Recognition of ribosomal protein uS8 by a helical minibinder

The target is small ribosomal subunit protein uS8: MALSDSIGDFLTRIRNAQLAMHRATRVLFSKMNSSILEILKEEGYILDYEKQVVDNLPSFIVKLKYYEKSPVISDIVRVSKPGCRRYSKYKDISKAYNGLGIFIISTPKGVMTDYNAHKLKVGGEVLCRVF

The starting binder has 78 residues: SAAREFIIGFLESAGNEELASYAEEFREALDEGRYDDIREIMIAIYDIARDLESEEARSELRPALTRLLILMEREERQ

Structure prediction before any mutation:
């Protein structure tokens, strides 16, 4: 029924690993997943990520971040889905969690946070929301 | 908590006069359990810190604020 959702699978692996209090988790490589991981690292949601090959498949090992024994990522949710894409102009993107979270947006100028999309005055596809 | 102590230490040591001015008010609001004031101060200090574009402040301050907000909201509901 539904098309494959590689971003959704990626986010689910991160969410499940954080709920299980794992130190790291493996996700499959893609350019989109790489872009999202870089934002998560820059925004302080993960410690780091490294590309490697597991079972002859390129993957990322994502080093998860905890604060006071709690996941730093409290919520990570797919917004734009196959079959129901969500696009927004930069002015129309509401603040995630009163500004304490982020939206990750695919724009003509690259994948970026809602904050950076607003600064560059570009809209795009709202991929996910993180808190 | 560790989050409270980190946030107050960040405000006092950031080298930014506007952030430093929140330290006493934030401490008072926390001590008195003034949840609405605490929330407004948290939003204000992160907005200032984000505009300074300090990667360390953003990457370390936000997790502490988020943690404290979550704990505070749980206490408020009880």
């Amino acid at each position: 029924m539904a098309l494959s959702d590689s971003i959704g699978d990626f986010l689910t692996r991160i969410r499940n690993a954080q709920l299980a209090m794992h130190r790291a988790t493996r996700v499959l490589f893609s350019k989109m997943n790489s872009s999202i991981l870089e934002i998560l690292k820059e925004e302080g949601y993960i410690l780091d990520y490294e590309k490697q090959v597991v079972d002859n498949l390129p993957s990322f090992i994502v080093k998860l971040k905890y604060y006071e024994k709690s996941p730093v990522i409290s919520d990570i949710v797919r917004v734009s889905k196959p079959g129901c894409r969500r696009y927004s102009k930069y002015k129309d993107i509401s603040k995630a969690y009163n500004g304490l979270g982020i939206f990750i947006i695919s724009t003509p100028k690259g994948v970026m946070t809602d904050y950076n999309a607003h600064k560059l005055k570009v809209g795009g596809e709202v991929l996910c929301r993180v808190f | 908590s560790a989050a409270r102590e980190f946030i107050i230490g960040f405000l006092e040591s950031a080298g930014n006069e506007e952030l430093a001015s929140y330290a006493e008010e934030f401490r008072e609001a926390l001590d008195e359990g003034r949840y609405d004031d605490i929330r407004e101060i948290m939003i204000a200090i992160y907005d200032i810190a984000r505009d300074l574009e300090s990667e360390e402040a953003r990457s370390e301050l936000r997790p502490a604020l988020t943690r404290l907000l979550i704990l505070m909201e749980r206490e408020e509901r009880q």

The site mixes hydrophobic and charged surfaces. Binder helix 4 lies across target Tyr45, Tyr67, Val72 and Phe131, and its arginines pair with target Glu43 and Glu68. Helix 3 meets target Asn98, Leu100 and Tyr115, while the start of helix 1 rests against the target loop bearing Tyr67 and Glu68. All structures and outcomes here are computed predictions, unverified by experiment. The starting binder serves as the first working design.

The replacement p.Arg50Glu is predicted to weaken binding greatly. Binder Arg50, in helix 3, rests against target Tyr115, whereas the glutamate variant cannot be placed reliably on the target. A shorter, negative side chain may both lose that contact and repel nearby target Glu43. Arginine stays.

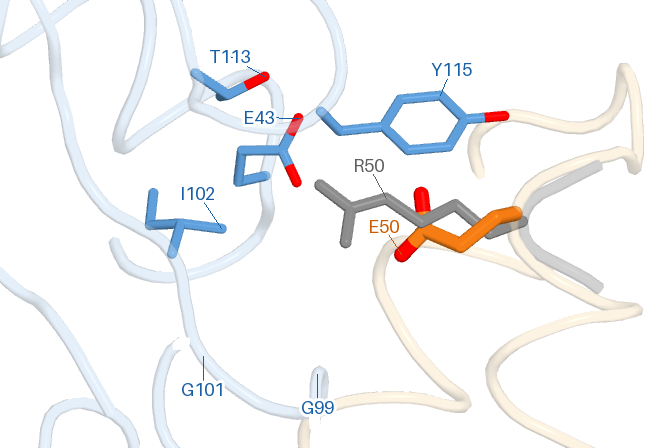
The p.Arg50Glu variant laid onto the earlier pose near target Glu43, Gly99 and Tyr115, with the old side chain gray, the new one orange and target residues blue. Here and below, any dashes link polar atoms that lie close in one sampled model; the text goes by what most predictions agree on, which may be fewer bonds.

In the design with p.Ser1His and p.Arg50Tyr, the binder's predicted hold is far weaker. Its terminal Ser1 only grazes target Glu68, while Arg50 lies against target Tyr115. With both replaced, no dependable complex emerges. Losing arginine is a plausible cause, though the effects cannot be separated, and neither replacement is kept.

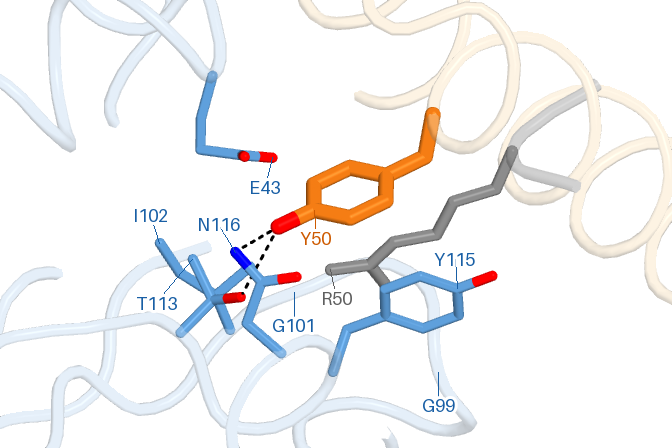
The p.Arg50Tyr replacement near target Glu43, Tyr115 and Asn116.

The computed outcome of p.Gly9Glu is essentially no change in engagement. Neither residue at this helix 1 position makes a lasting target contact, which probably explains the tolerance. Binder Pro63 gains contact with target Tyr67, but the working design stands.

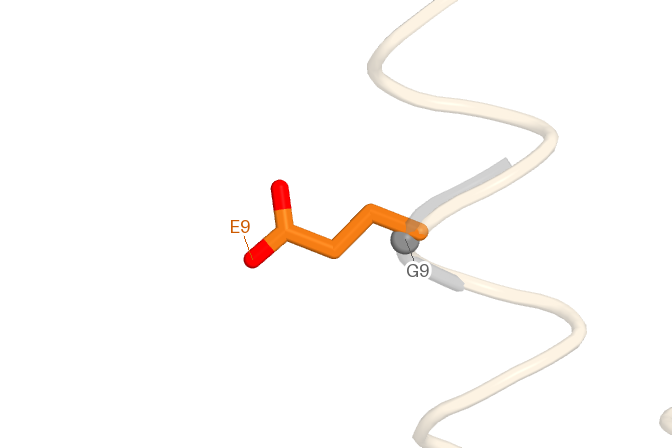
The p.Gly9Glu replacement, with no target residue close enough to draw.

Together, p.Phe10Tyr and p.Glu53Asp leave predicted binding about as it is. Neither ring at position 10 in helix 1 engages the target. In the loop after helix 3, the shorter aspartate loses the salt bridge from binder Glu53 to target Lys119, suggesting that this bridge matters little unless the tyrosine compensates. The pair is not carried forward.

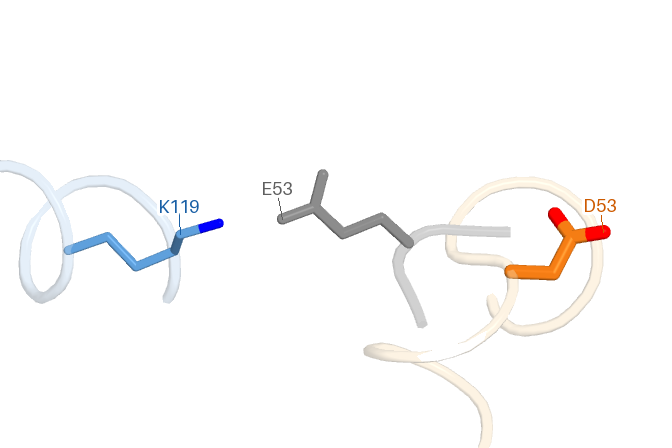
The p.Glu53Asp replacement beside target Lys119.

In the p.Arg50Val variant, the modelled hold is far weaker. The arginine's contact with target Tyr115 gives way to an uncertain binding arrangement. Valine is short and uncharged, so repulsion alone seems unable to explain this position's sensitivity. The design is set aside.

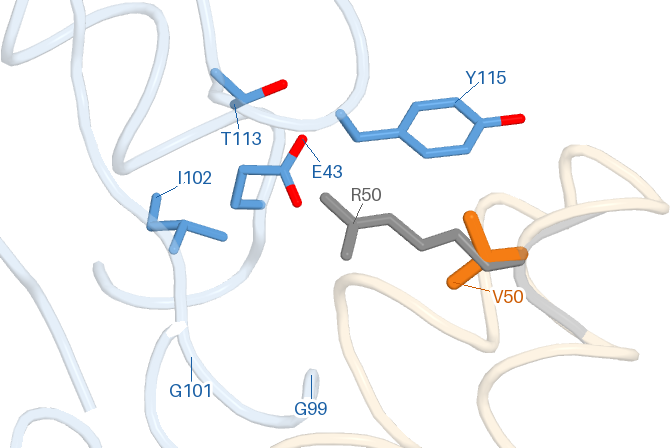
The p.Arg50Val replacement near target Gly99, Ile102 and Tyr115.

The expected outcome of p.Ser1Arg with p.Ala64Trp is a large loss of engagement. Beforehand, binder Ser1 brushes target Glu68, and Ala64 in helix 4 sits against target Tyr67. Afterwards the binder has no well-defined position. An indole may not fit where a methyl group does, although the terminal change could contribute. Both are dropped.

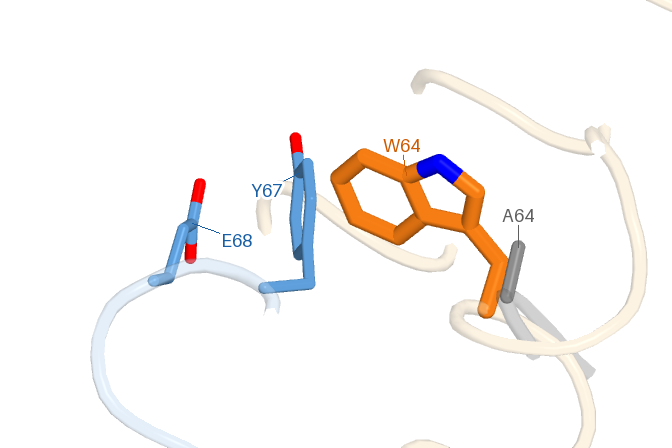
The p.Ala64Trp replacement beside target Tyr67 and Glu68.

What p.Ser59Glu does to predicted binding is weaken it severely. Binder Ser59, in helix 4, makes a backbone hydrogen bond with target Lys65, but the variant yields no trustworthy complex. Glutamate may be too long here, or unwelcome so near target Glu43. Serine remains.

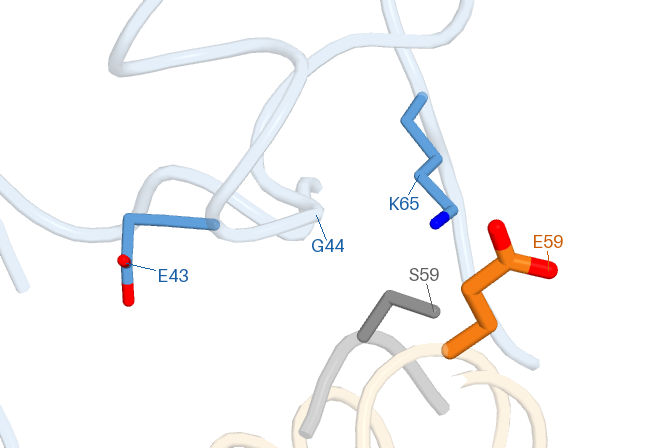
The p.Ser59Glu replacement near target Glu43, Gly44 and Lys65.

With p.Phe6Ser and p.Tyr46Ile, the binder's computed hold is weaker. Position 6 in helix 1 skims target Tyr67 both before and after. In helix 3, Tyr46 lies against target Leu100, whereas isoleucine only just reaches target Gly99. Contacts form elsewhere, including a salt bridge from binder Arg50 to target Glu43, but binder Ala2 and Ala3 lose contacts with the target's Tyr67 and Glu68. Either missing ring could be responsible, and both are retained in the working design.

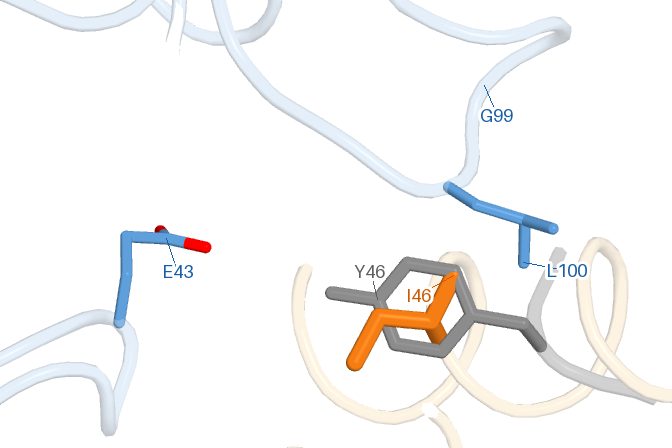
The p.Tyr46Ile replacement near target Glu43, Gly99 and Leu100.

The predicted outcome of p.Arg50Lys is a loss of engagement. Lysine still meets target Tyr115 and adds a hydrogen bond to the backbone of target Gly99. Among other shifts, binder Ile43 takes over from Tyr46 against target Leu100. The loss is milder than with glutamate or valine, suggesting that a long, positive side chain helps and that arginine's flat guanidinium group offers something more. Arginine is kept.

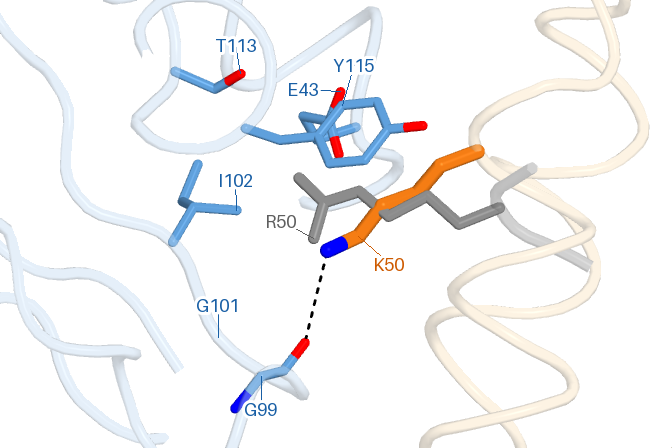
The p.Arg50Lys replacement near target Glu43, Gly99 and Tyr115.

The replacement p.Ala64Val weakens modelled binding. Valine still touches target Tyr67, but binder Ala2 loses its contacts with target Glu68, and binder Ala3 its contact with target Tyr67. Despite gains elsewhere, the branched side chain seems to ease helix 1 away from this loop. Alanine stays.

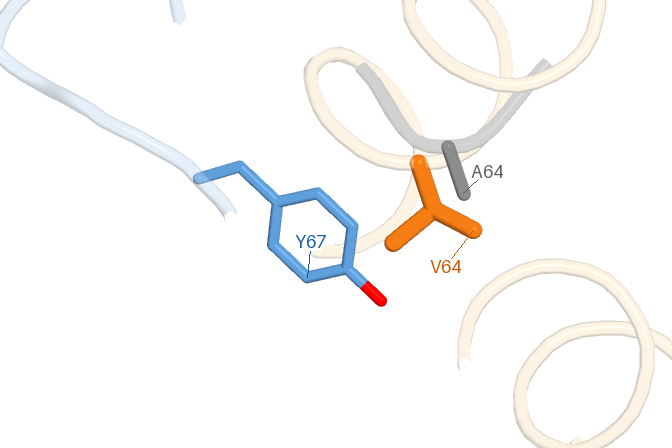
The p.Ala64Val replacement beside target Tyr67.

In the p.Ala64Tyr variant, the expected hold is far weaker. Where alanine fits against target Tyr67, tyrosine leaves the binder without a reliable placement, and it is discarded. The penalty grows from valine to tyrosine, which points to limited room and agrees with the tryptophan design.

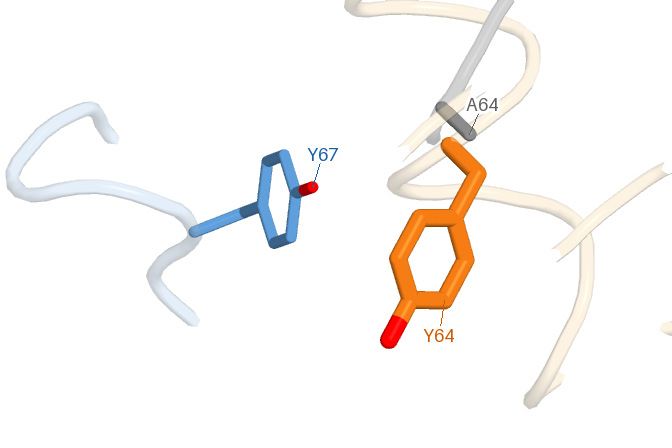
The p.Ala64Tyr replacement beside target Tyr67.

For p.Arg58Lys, the computed outcome is about the same engagement. Lysine at this helix 4 position preserves the salt bridge to target Glu43 and also lies against that residue, while binder Ile70 loses contact with target Phe131. Either positive side chain apparently serves. The working design keeps arginine.

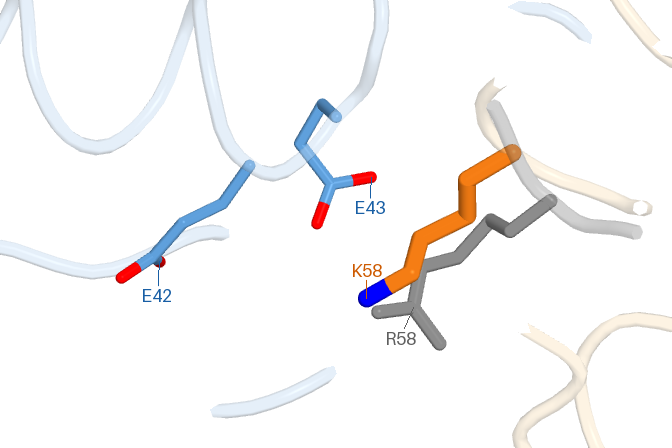
The p.Arg58Lys replacement near target Glu42 and Glu43.

What p.Ser59Thr does to predicted binding is strengthen it. Threonine keeps the backbone hydrogen bond to target Lys65 and also nestles against target Gly44. Its extra methyl group plausibly fills a small space that suits the longer, charged glutamate poorly. At target Glu68, binder Ser1 gains a hydrogen bond as Ala2 loses some contact. This becomes the working design.

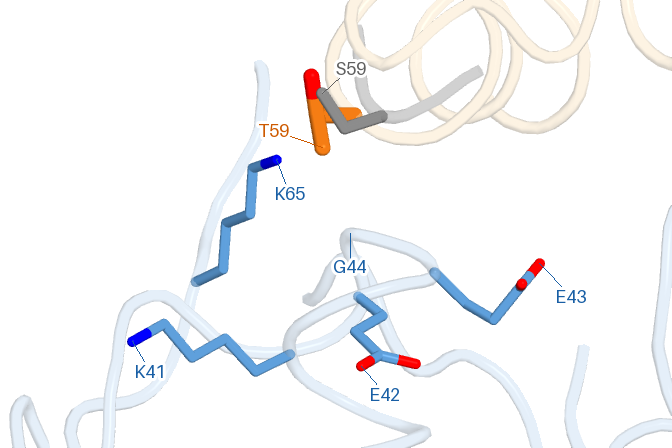
The p.Ser59Thr replacement near target Glu43, Gly44 and Lys65.

In the design adding p.Phe10Tyr and p.Glu73Asn, the modelled hold is stronger. Neither position, in helices 1 and 4 respectively, has a persistent target contact before or after, so the contacts do not explain the gain. Neither replacement has been tried alone, and both pass into the working design.

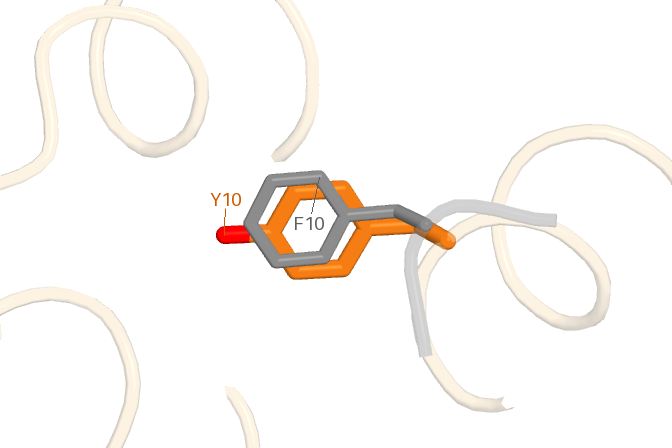
The p.Phe10Tyr replacement, with no target residue close enough to draw.

The predicted outcome of p.Ala2Tyr with p.Arg50Trp is a large loss of engagement. In the working design, Ala2 makes a backbone hydrogen bond with target Glu68 and Arg50 meets target Tyr115. The variant has no credible bound arrangement. This fits the other losses at position 50, though the tyrosine may share responsibility. Neither is adopted.

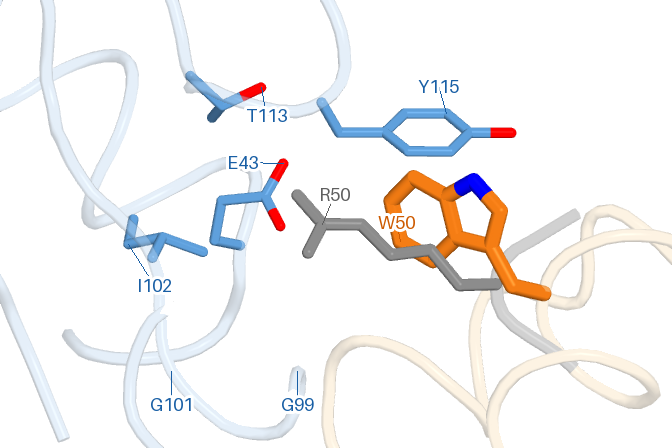
The p.Arg50Trp replacement near target Glu43, Gly99 and Tyr115.

The replacement p.Phe6Ile greatly weakens computed binding. Isoleucine makes fuller contact with target Tyr67 than phenylalanine does, and binder Ala2 settles against target Glu68 again, but binder Pro63 loses its contact with that tyrosine. These small shifts do not readily explain so large a loss. Phenylalanine stays.

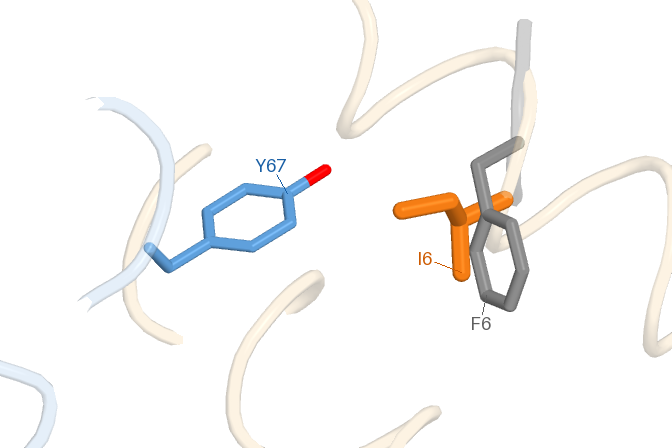
The p.Phe6Ile replacement beside target Tyr67.

In the p.Ala2Ser variant, the predicted hold is essentially unchanged. Serine hydrogen-bonds to target Glu68, as alanine already does through the backbone, so the exchange appears to be an even one. It is not carried forward.

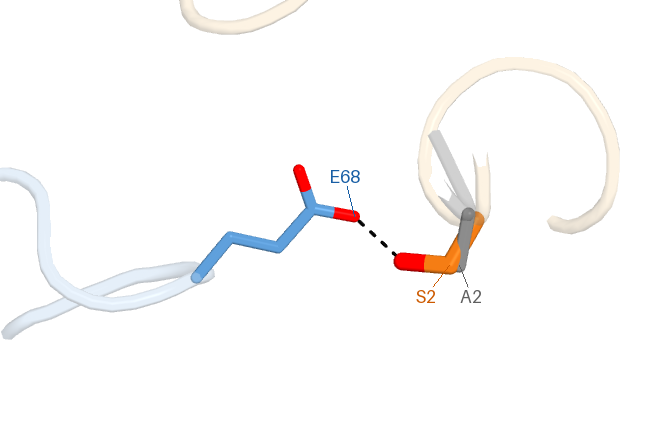
The p.Ala2Ser replacement beside target Glu68.

The expected outcome of p.Tyr46Phe is improved engagement. The ring, now without its hydroxyl, still lies against target Leu100. Binder Arg62 trades a hydrogen bond to target Tyr45 for one to the backbone of target Leu100, and binder Asp47 loses a salt bridge to target Lys95. A wholly nonpolar ring may suit the leucine better while letting Arg62 reach the backbone. The replacement is kept.

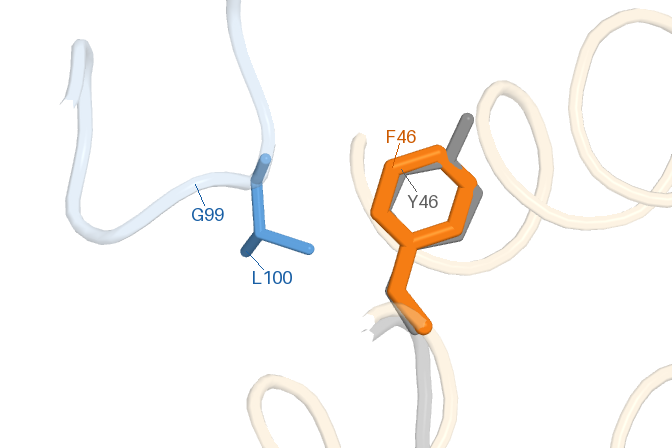
The p.Tyr46Phe replacement near target Gly99 and Leu100.

The best design overall carries p.Phe10Tyr, p.Tyr46Phe, p.Ser59Thr and p.Glu73Asn. Its interface is modelled with confidence, and it is predicted to bind far better than the starting binder.

Its sequence is: SAAREFIIGYLESAGNEELASYAEEFREALDEGRYDDIREIMIAIFDIARDLESEEARTELRPALTRLLILMNREERQ

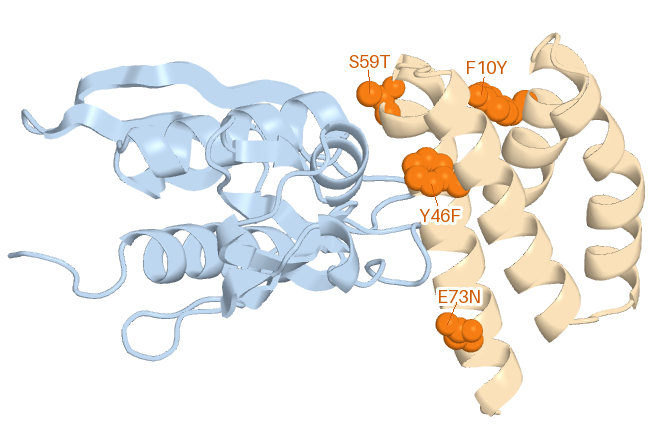
The final complex, with the target pale blue, the binder pale orange and side chains that differ from the start as orange spheres.

Against this target, the predictions favor an interface carried by binder helices 3 and 4, with the amino terminus hydrogen-bonded to target Glu68. In helix 3, they favor phenylalanine at position 46 against target Leu100 and arginine at 50 beside target Tyr115 and Gly99. In helix 4, they favor arginine or lysine at 58 near target Glu43, threonine at 59 over target Gly44, and a small alanine at 64 against target Tyr67. Binder Arg62 and Arg67 supply salt bridges, and Pro63, Thr66 and Leu69 cover hydrophobic surface, although alternatives there are untested. Binder Tyr10 and Asn73 are favored as a pair, without steady target contact.

The predictions argue against replacing binder Arg50, even with lysine, and against added bulk at 64, glutamate at 59 or isoleucine at 6. At the interface itself, they favor adjustments as small as one added methyl group or one removed hydroxyl.